The target is a BFN domain-containing protein from Candidatus Marsarchaeota.

Target sequence: MGVLGVYKVNSGNSSDDVVFLVDESNQFVLPIFIGPNEAMSIQLALEGIKTERPITHDLIVNLLDELHVELEKVTIDGIIKNTYIATLYLRDLKADRLIKVDARPSDSIAIALRTGTQIYANSSLKEQMIPKSSLKLPEKDQGEKDDDDIINSPYGV

Starting binder: SPAIRRRARRLERKYSRLVRAAEGDPAAKRRVRQAIIREIERNVFEIQLLLVKLFMQLFMPNLPPQ

Predicted starting complex, target first:
């Protein structure tokens, strides 16, 4: 799975955002609804923007580096109580030992983007996938300015 | 916008009813799933995202707890 983009959902009563993961064939997307803070963190990572102070996900990556722990992969495992769950697969480089940590998909994606780590989705999630061709995704490679419909979050960095 | 909210509410009621009527019939449920995907294709992006949210709510599996 790759990260296609993050988009603001304008429902009037909701402040949801959505991240679309795209399969390796570039034909299907998995939508994951996330909070605005998490969406901002993912967008910053997609654009390669460094904030003046490290945000939480930057701190986590720095901690992994200092502890000589590598993120080997991320899996989006499924849905419990209408909530996606994810797993971080960490390698303790000194002990050569695998460590599994449960995480929110938003955090797992934010960290994976910062570390260049592959994201996988459980095959059970195929039924939640939508043809990419069904979506009229904005063709924005710049990502951040001019429009109100893209994440232009006020999460000042 | 009020017009977008009214359209989204109408579509939510329509497809919620159709999914409920298809309960216990896997072939009918697959047809409703495809109908929602076609509905997404017919709409502007802002409504598409609201329909994607509805789609996820209607077709989320109930997986075992961690």
């Amino acid at each position: 799975m790759g990260v296609l983009g993050v988009y603001k959902v304008n429902s009037g009563n909701s402040s949801d955002d959505v991240v679309f993961l795209v399969d390796e064939s570039n034909q299907f997307v998995l939508p994951i609804f996330i909070g605005p803070n998490e969406a901002m963190s993912i967008q910053l990572a997609l654009e390669g923007i460094k904030t003046e102070r490290p945000i939480t996900h930057d701190l986590i990556v720095n901690l992994l580096d200092e502890l000589h722990v590598e993120l080997e992969k991320v899996t989006i495992d499924g849905i419990i109580k209408n909530t996606y769950i994810a797993t971080l697969y960490l390698r303790d480089l000194k002990a050569d030992r695998l460590i599994k940590v449960d995480a929110r998909p938003s955090d797992s994606i934010a960290i994976a983007l910062r570390t260049g780590t592959q994201i996988y989705a459980n095959s059970s999630l195929k039924e939640q996938m939508i043809p990419k061709s069904s979506l009229k995704l904005p063709e924005k490679d710049q990502g951040e300015k001019d429009d109100d419909d893209i994440i232009n979050s006020p999460y000042g960095v | 916008s009020p017009a977008i909210r009214r359209r989204a509410r109408r579509l939510e009621r329509k497809y919620s009813r159709l999914v409920r009527a298809a309960e216990g019939d896997p072939a009918a449920k697959r047809r409703v799933r495809q109908a929602i995907i076609r509905e997404i294709e017919r709409n502007v992006f802002e409504i598409q995202l609201l329909l994607v949210k509805l789609f996820m709510q209607l077709f989320m599996p109930n997986l075992p707890p961690q």

All structures and binding effects described here are computed predictions, not laboratory measurements.

What does L50→A do in the binder's third helix? It is predicted to be deleterious. Leucine rests against the target's S11, while alanine keeps no lasting contact, probably because a methyl group cannot reach that far. The starting design remains the parent.

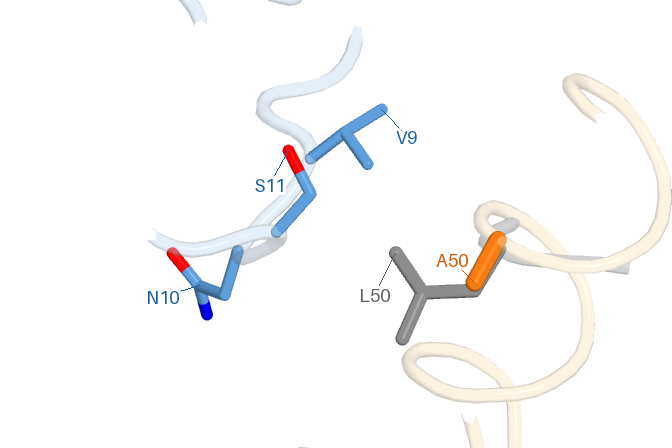
L50→A beside target V9, N10 and S11, with the old side chain gray, the new one orange and target residues blue. Here and below, any dashes link polar atoms that lie close in one sampled model; the text goes by what most predictions agree on, which may be fewer bonds.

How does F45→S + E46→Q fare in the same helix? Predicted affinity decreases sharply. F45 nestles among the target's Y7, K136, L137 and P138, whereas serine only grazes K136. Glutamine gives up a faint contact with target N10. Losing the aromatic ring is the likelier cause, though the replacements are not tested separately.

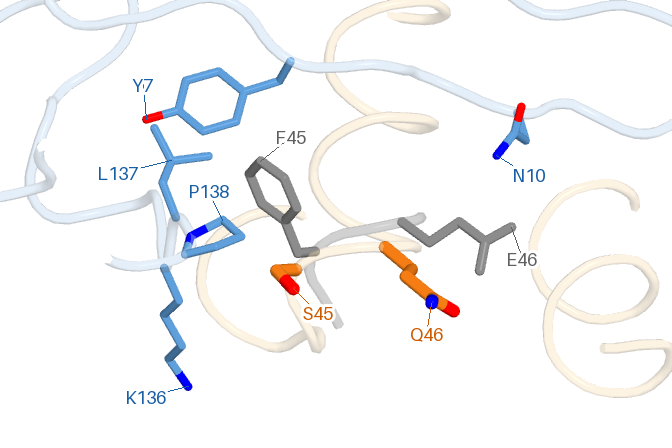
F45→S + E46→Q with target Y7, N10, K136, L137 and P138.

What about I37→Y + L50→Q, in the second and third helices? The result is a large predicted loss. Tyrosine keeps isoleucine's contact with target P131, adds I130 and hydrogen-bonds to the M129 backbone, while glutamine bonds to the target's N10 backbone. However, binder R33 loses its own bond to M129, and binder E41 its bond to target S134. The new hydrogen bonds may merely offset old ones.

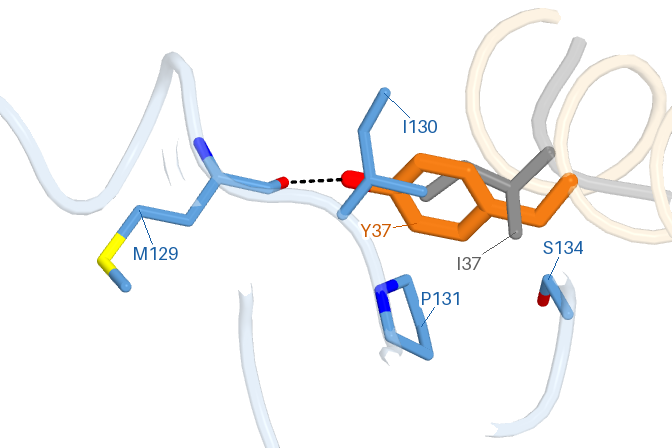
I37→Y with target M129, I130, P131 and S134.

Does L63→V, in the binder's tail, make a difference? It is predicted to be neutral, so the parent stays. Valine still touches target I79 but lacks leucine's contact with G78 and its backbone hydrogen bond to I79. That grip therefore seems dispensable.

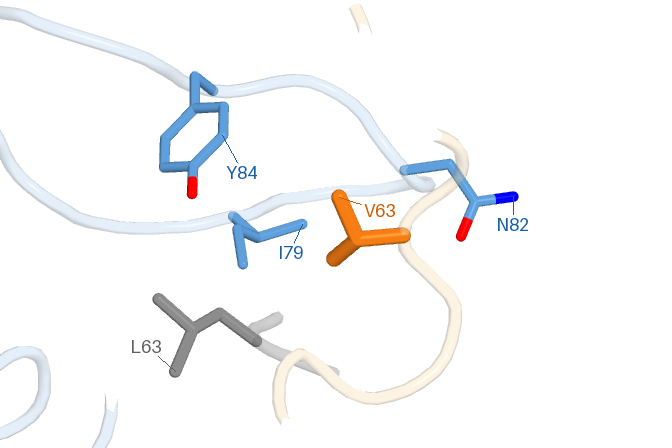
L63→V near target I79, N82 and Y84, with the old binder overlaid on the new pose.

What follows from I37→Q + F45→E, in the second and third helices? This mutant is predicted to destabilize the complex severely. No reliable binding arrangement emerges, so its contacts cannot be read. In the parent, I37 covers target P131 and F45 sits by target Y7 and L137. Polar groups plausibly suit these greasy surfaces poorly.

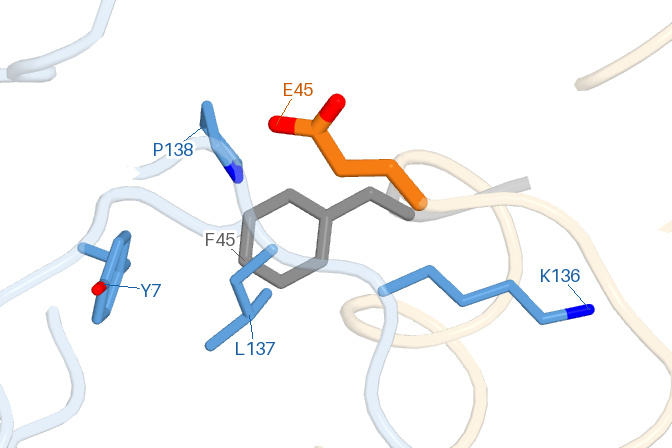
F45→E with target Y7, K136, L137 and P138.

How does the third helix take L49→W? Predicted affinity is far lower. Leucine lies against the target's V9 and F20, both on strands, but with tryptophan the binder cannot be placed with confidence. The double ring may be too bulky for this hydrophobic spot.

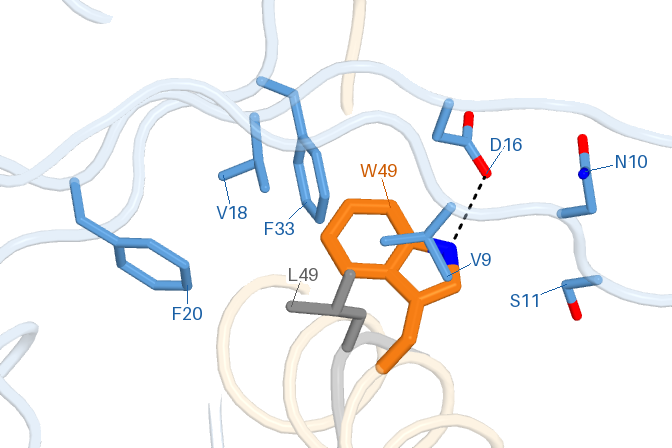
L49→W with target V9, V18, F20, F33 and nearby residues.

And L50→Y, one position along? Predicted affinity decreases. Tyrosine touches target S11 just as leucine does, so the local contacts do not explain the result. Farther away, binder L63 lets go of target G78 and I79.

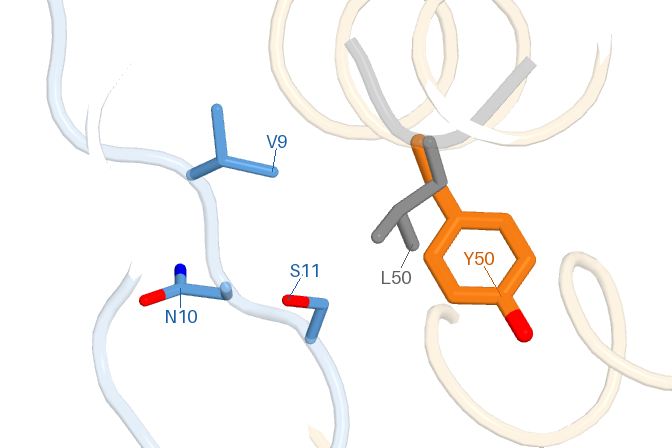
L50→Y with target V9, N10 and S11.

What is the effect of R5→F + Q48→L, in the first and third helices? The pair is predicted to be strongly deleterious. Position 5 loses only a glancing contact with target S11. Q48, however, hydrogen-bonds to the backbone of target S134 and K136, which leucine's side chain cannot do, and L48 retains only the contact with target L135. The binder shifts, and its N43 also loses a backbone bond to K136. This suggests that the glutamine anchors the helix, although its replacement is not isolated.

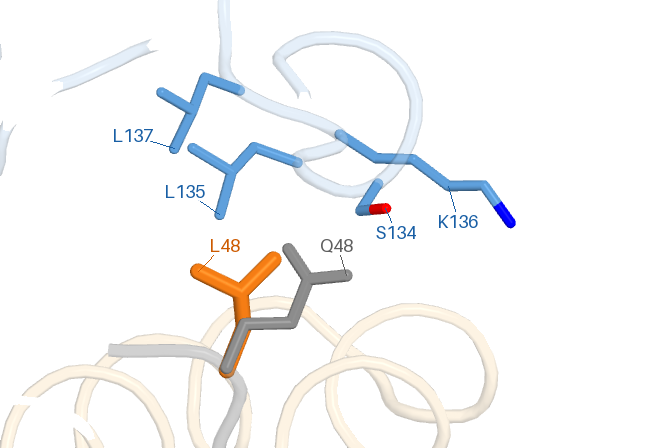
Q48→L with target S134, L135, K136 and L137.

Where does L50→F leave the third helix? It brings a predicted loss. Phenylalanine does not maintain leucine's contact with target S11, and the binder's tail loses contacts with target G78 and Q128. Both smaller and aromatic side chains seem to fit here less well than leucine.

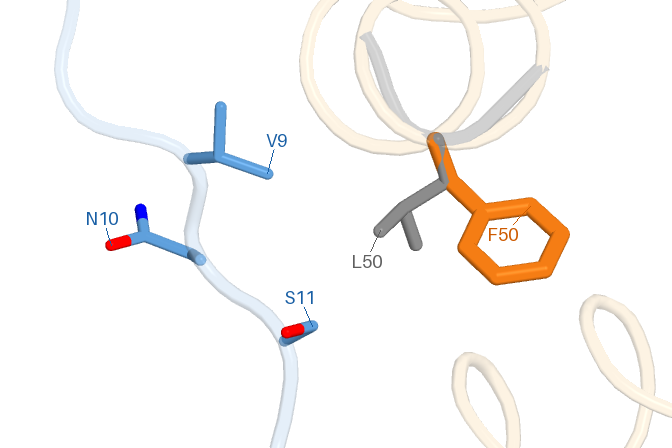
L50→F with target V9, N10 and S11.

What happens with E41→W + E46→P, in the second and third helices? Predicted affinity increases, and this mutant becomes the parent. Tryptophan lies against target S134 without glutamate's hydrogen bond, and proline drops the faint contact with target N10. Elsewhere, binder V52 gains target F20, and binder F59 settles against target E127 and Q128. Proline near the start of a helix may help set its shape, but neither replacement can be credited alone.

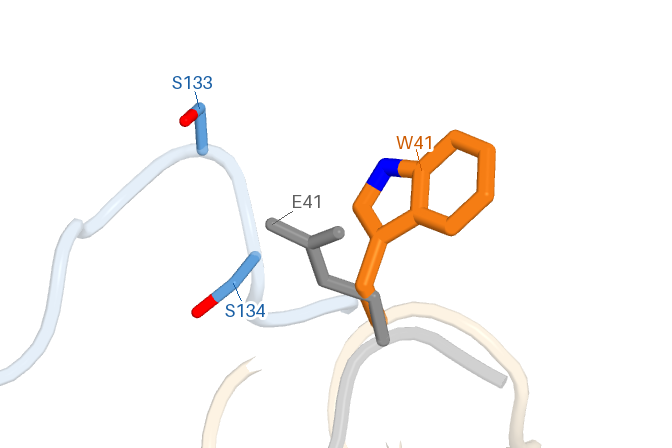
E41→W with target S133 and S134.

How does I40→M + W41→E play out in the second helix? It is predicted to stabilize the complex, giving a new parent that retains P46. Glutamate restores the hydrogen bond to target S134. Methionine keeps the contact with target I130 that isoleucine makes in the preceding parent, but leaves S134. The restored bond or methionine's flexible fit could be responsible; either way, tryptophan is not required.

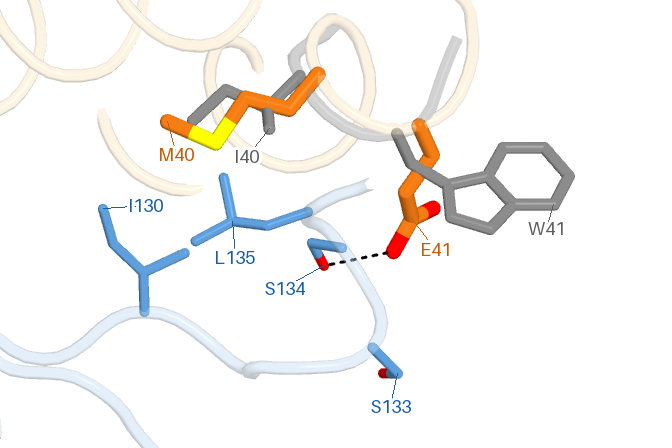
I40→M + W41→E with target I130, S133, S134 and L135.

What comes of Q48→Y + L49→I in the third helix? Predicted affinity falls steeply. Tyrosine reaches target L137 and still bonds to the K136 backbone, but lacks glutamine's bond to S134. Isoleucine holds target V9 and F20 yet misses Y7, which leucine touches in this parent. Binder E12 also loses a hydrogen bond to target S11. The site appears sensitive to side-chain shape as well as polarity.

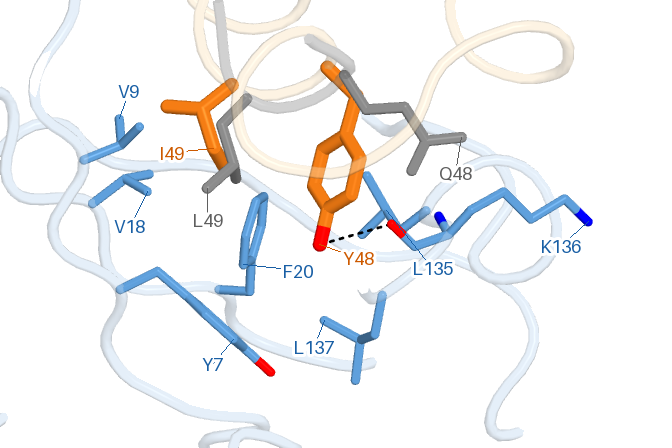
Q48→Y + L49→I with target Y7, V9, F20, L135, K136 and L137.

What does L49→V + K53→Y do to that helix? The predicted loss is large. Valine keeps target V9 but falls short of Y7 and F20. Tyrosine stays against target F33 but, being uncharged, cannot form lysine's salt bridge with target D16. Thinner packing and the missing charge pair probably both matter.

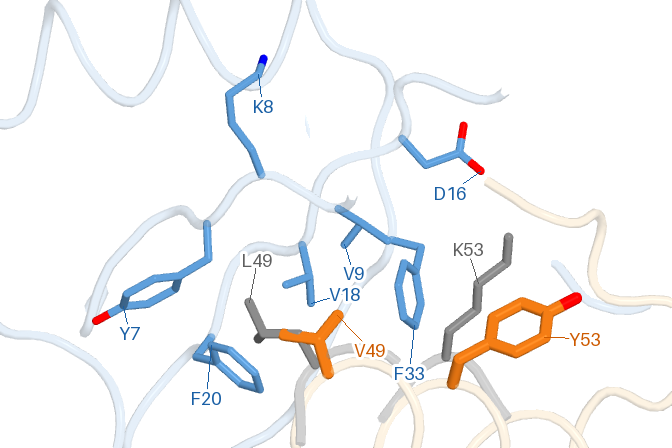
L49→V + K53→Y with target Y7, V9, D16, F20 and F33.

And L49→V + P61→G, in the third helix and the tail? Predicted affinity is lower. Valine again holds only target V9, while glycine, like proline, just brushes target N82. The drop is milder than the previous one, which is consistent with a role for K53, although the accompanying replacements differ.

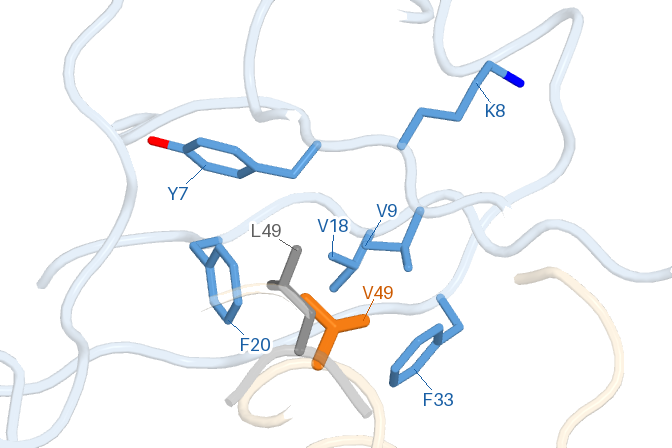
L49→V with target Y7, V9, V18, F20 and F33.

How does L50→Y behave in the present parent? It is predicted to be highly deleterious. Leucine now only skims target V9 and S11, whereas tyrosine presses against V9, N10 and S11 and bonds to the N10 backbone. Meanwhile, hydrogen bonds vanish between binder E12 and target S11, and between binder N43 and target K136. The ring may win its contacts at the expense of the surrounding fit.

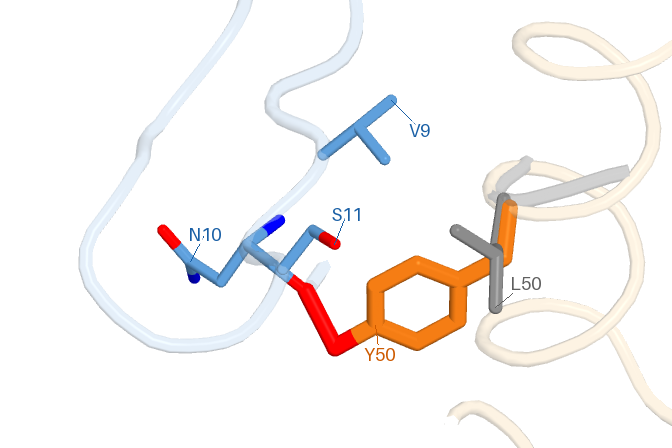
L50→Y in the later parent, with target V9, N10 and S11.

What about M60→I, in the loop after the third helix? It is predicted to be beneficial and is carried into the parent. Isoleucine keeps methionine's contacts with target I79, N82 and Y84 and gives up T83, while binder P61 draws against N82. A compact, branched hydrophobic side chain may seat this loop more firmly.

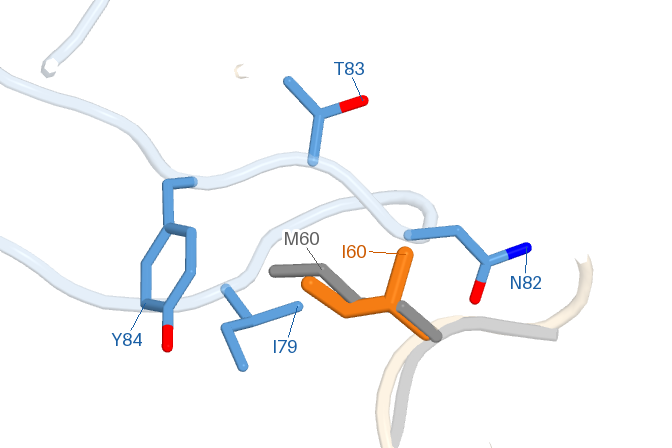
M60→I with target I79, N82, T83 and Y84.

Does P46→L, early in the third helix, change anything? Predicted affinity is essentially unchanged, and the parent keeps proline. Neither residue has a persistent contact with the target, and proline's rigidity does not seem essential here.

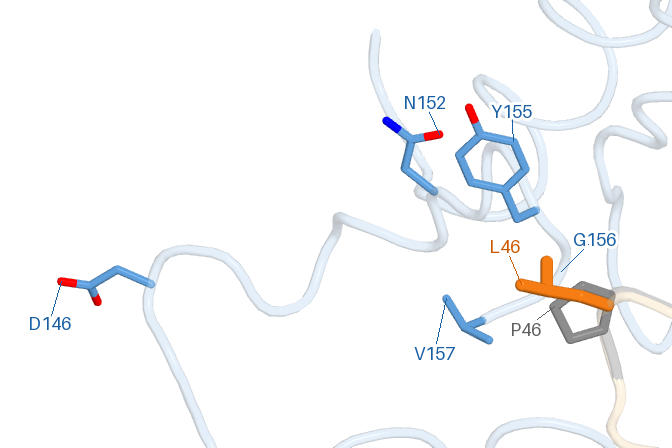
P46→L with target D146, N152, Y155, G156 and V157.

What is the outcome of M40→I + I60→N, in the second helix and the tail? This mutant is predicted to destabilize the complex greatly. Position 40 trades target I130 for S134. Asparagine bonds to the target's N82 backbone but loses isoleucine's contact with Y84, and binder F45, V52 and K53 each lose a contact too. A polar amide may be a poor match for target I79 and Y84, though the change at 40 could share the blame.

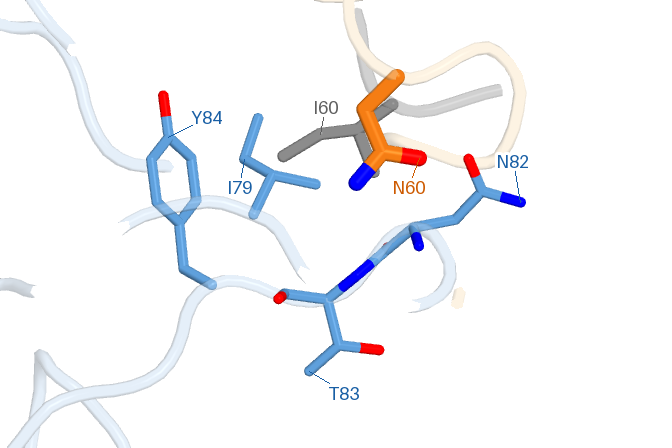
I60→N with target I79, N82, T83 and Y84.

The best design overall carries I40→M + E46→P + M60→I. Its predicted affinity is far higher than that of the starting binder, and its interface is modelled with confidence.

Final binder: SPAIRRRARRLERKYSRLVRAAEGDPAAKRRVRQAIIREMERNVFPIQLLLVKLFMQLFIPNLPPQ

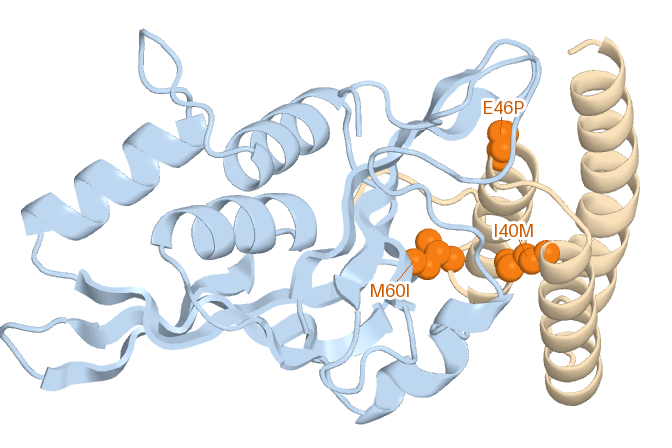
The final complex, with the target pale blue, the binder pale orange and side chains that differ from the start as orange spheres.

The predictions favor a binder whose third helix presents a well-fitted hydrophobic face: an aromatic F45 among target Y7, L137 and P138, and a medium-sized L49 against target Y7, V9 and F20. Binder V52, F55, M56 and F59 continue that face over target P31, F33, I130 and Q128, though they are never varied. Nonpolar I37 and M40 cover target P131 and I130, and a branched I60 suits target I79 and Y84.

The favored polar contacts join binder Q48 to the backbone of target S134 and K136, binder K53 to target D16, and binder E41 to target S134. Positions 46 and 63 appear tolerant. The predictions argue against polar replacements at 45 or 60, resizing L49, and giving up Q48 or K53, although much of that evidence comes from paired replacements. They also favor leucine over alanine or aromatics at 50, and warn against adding contacts that disturb those already in place.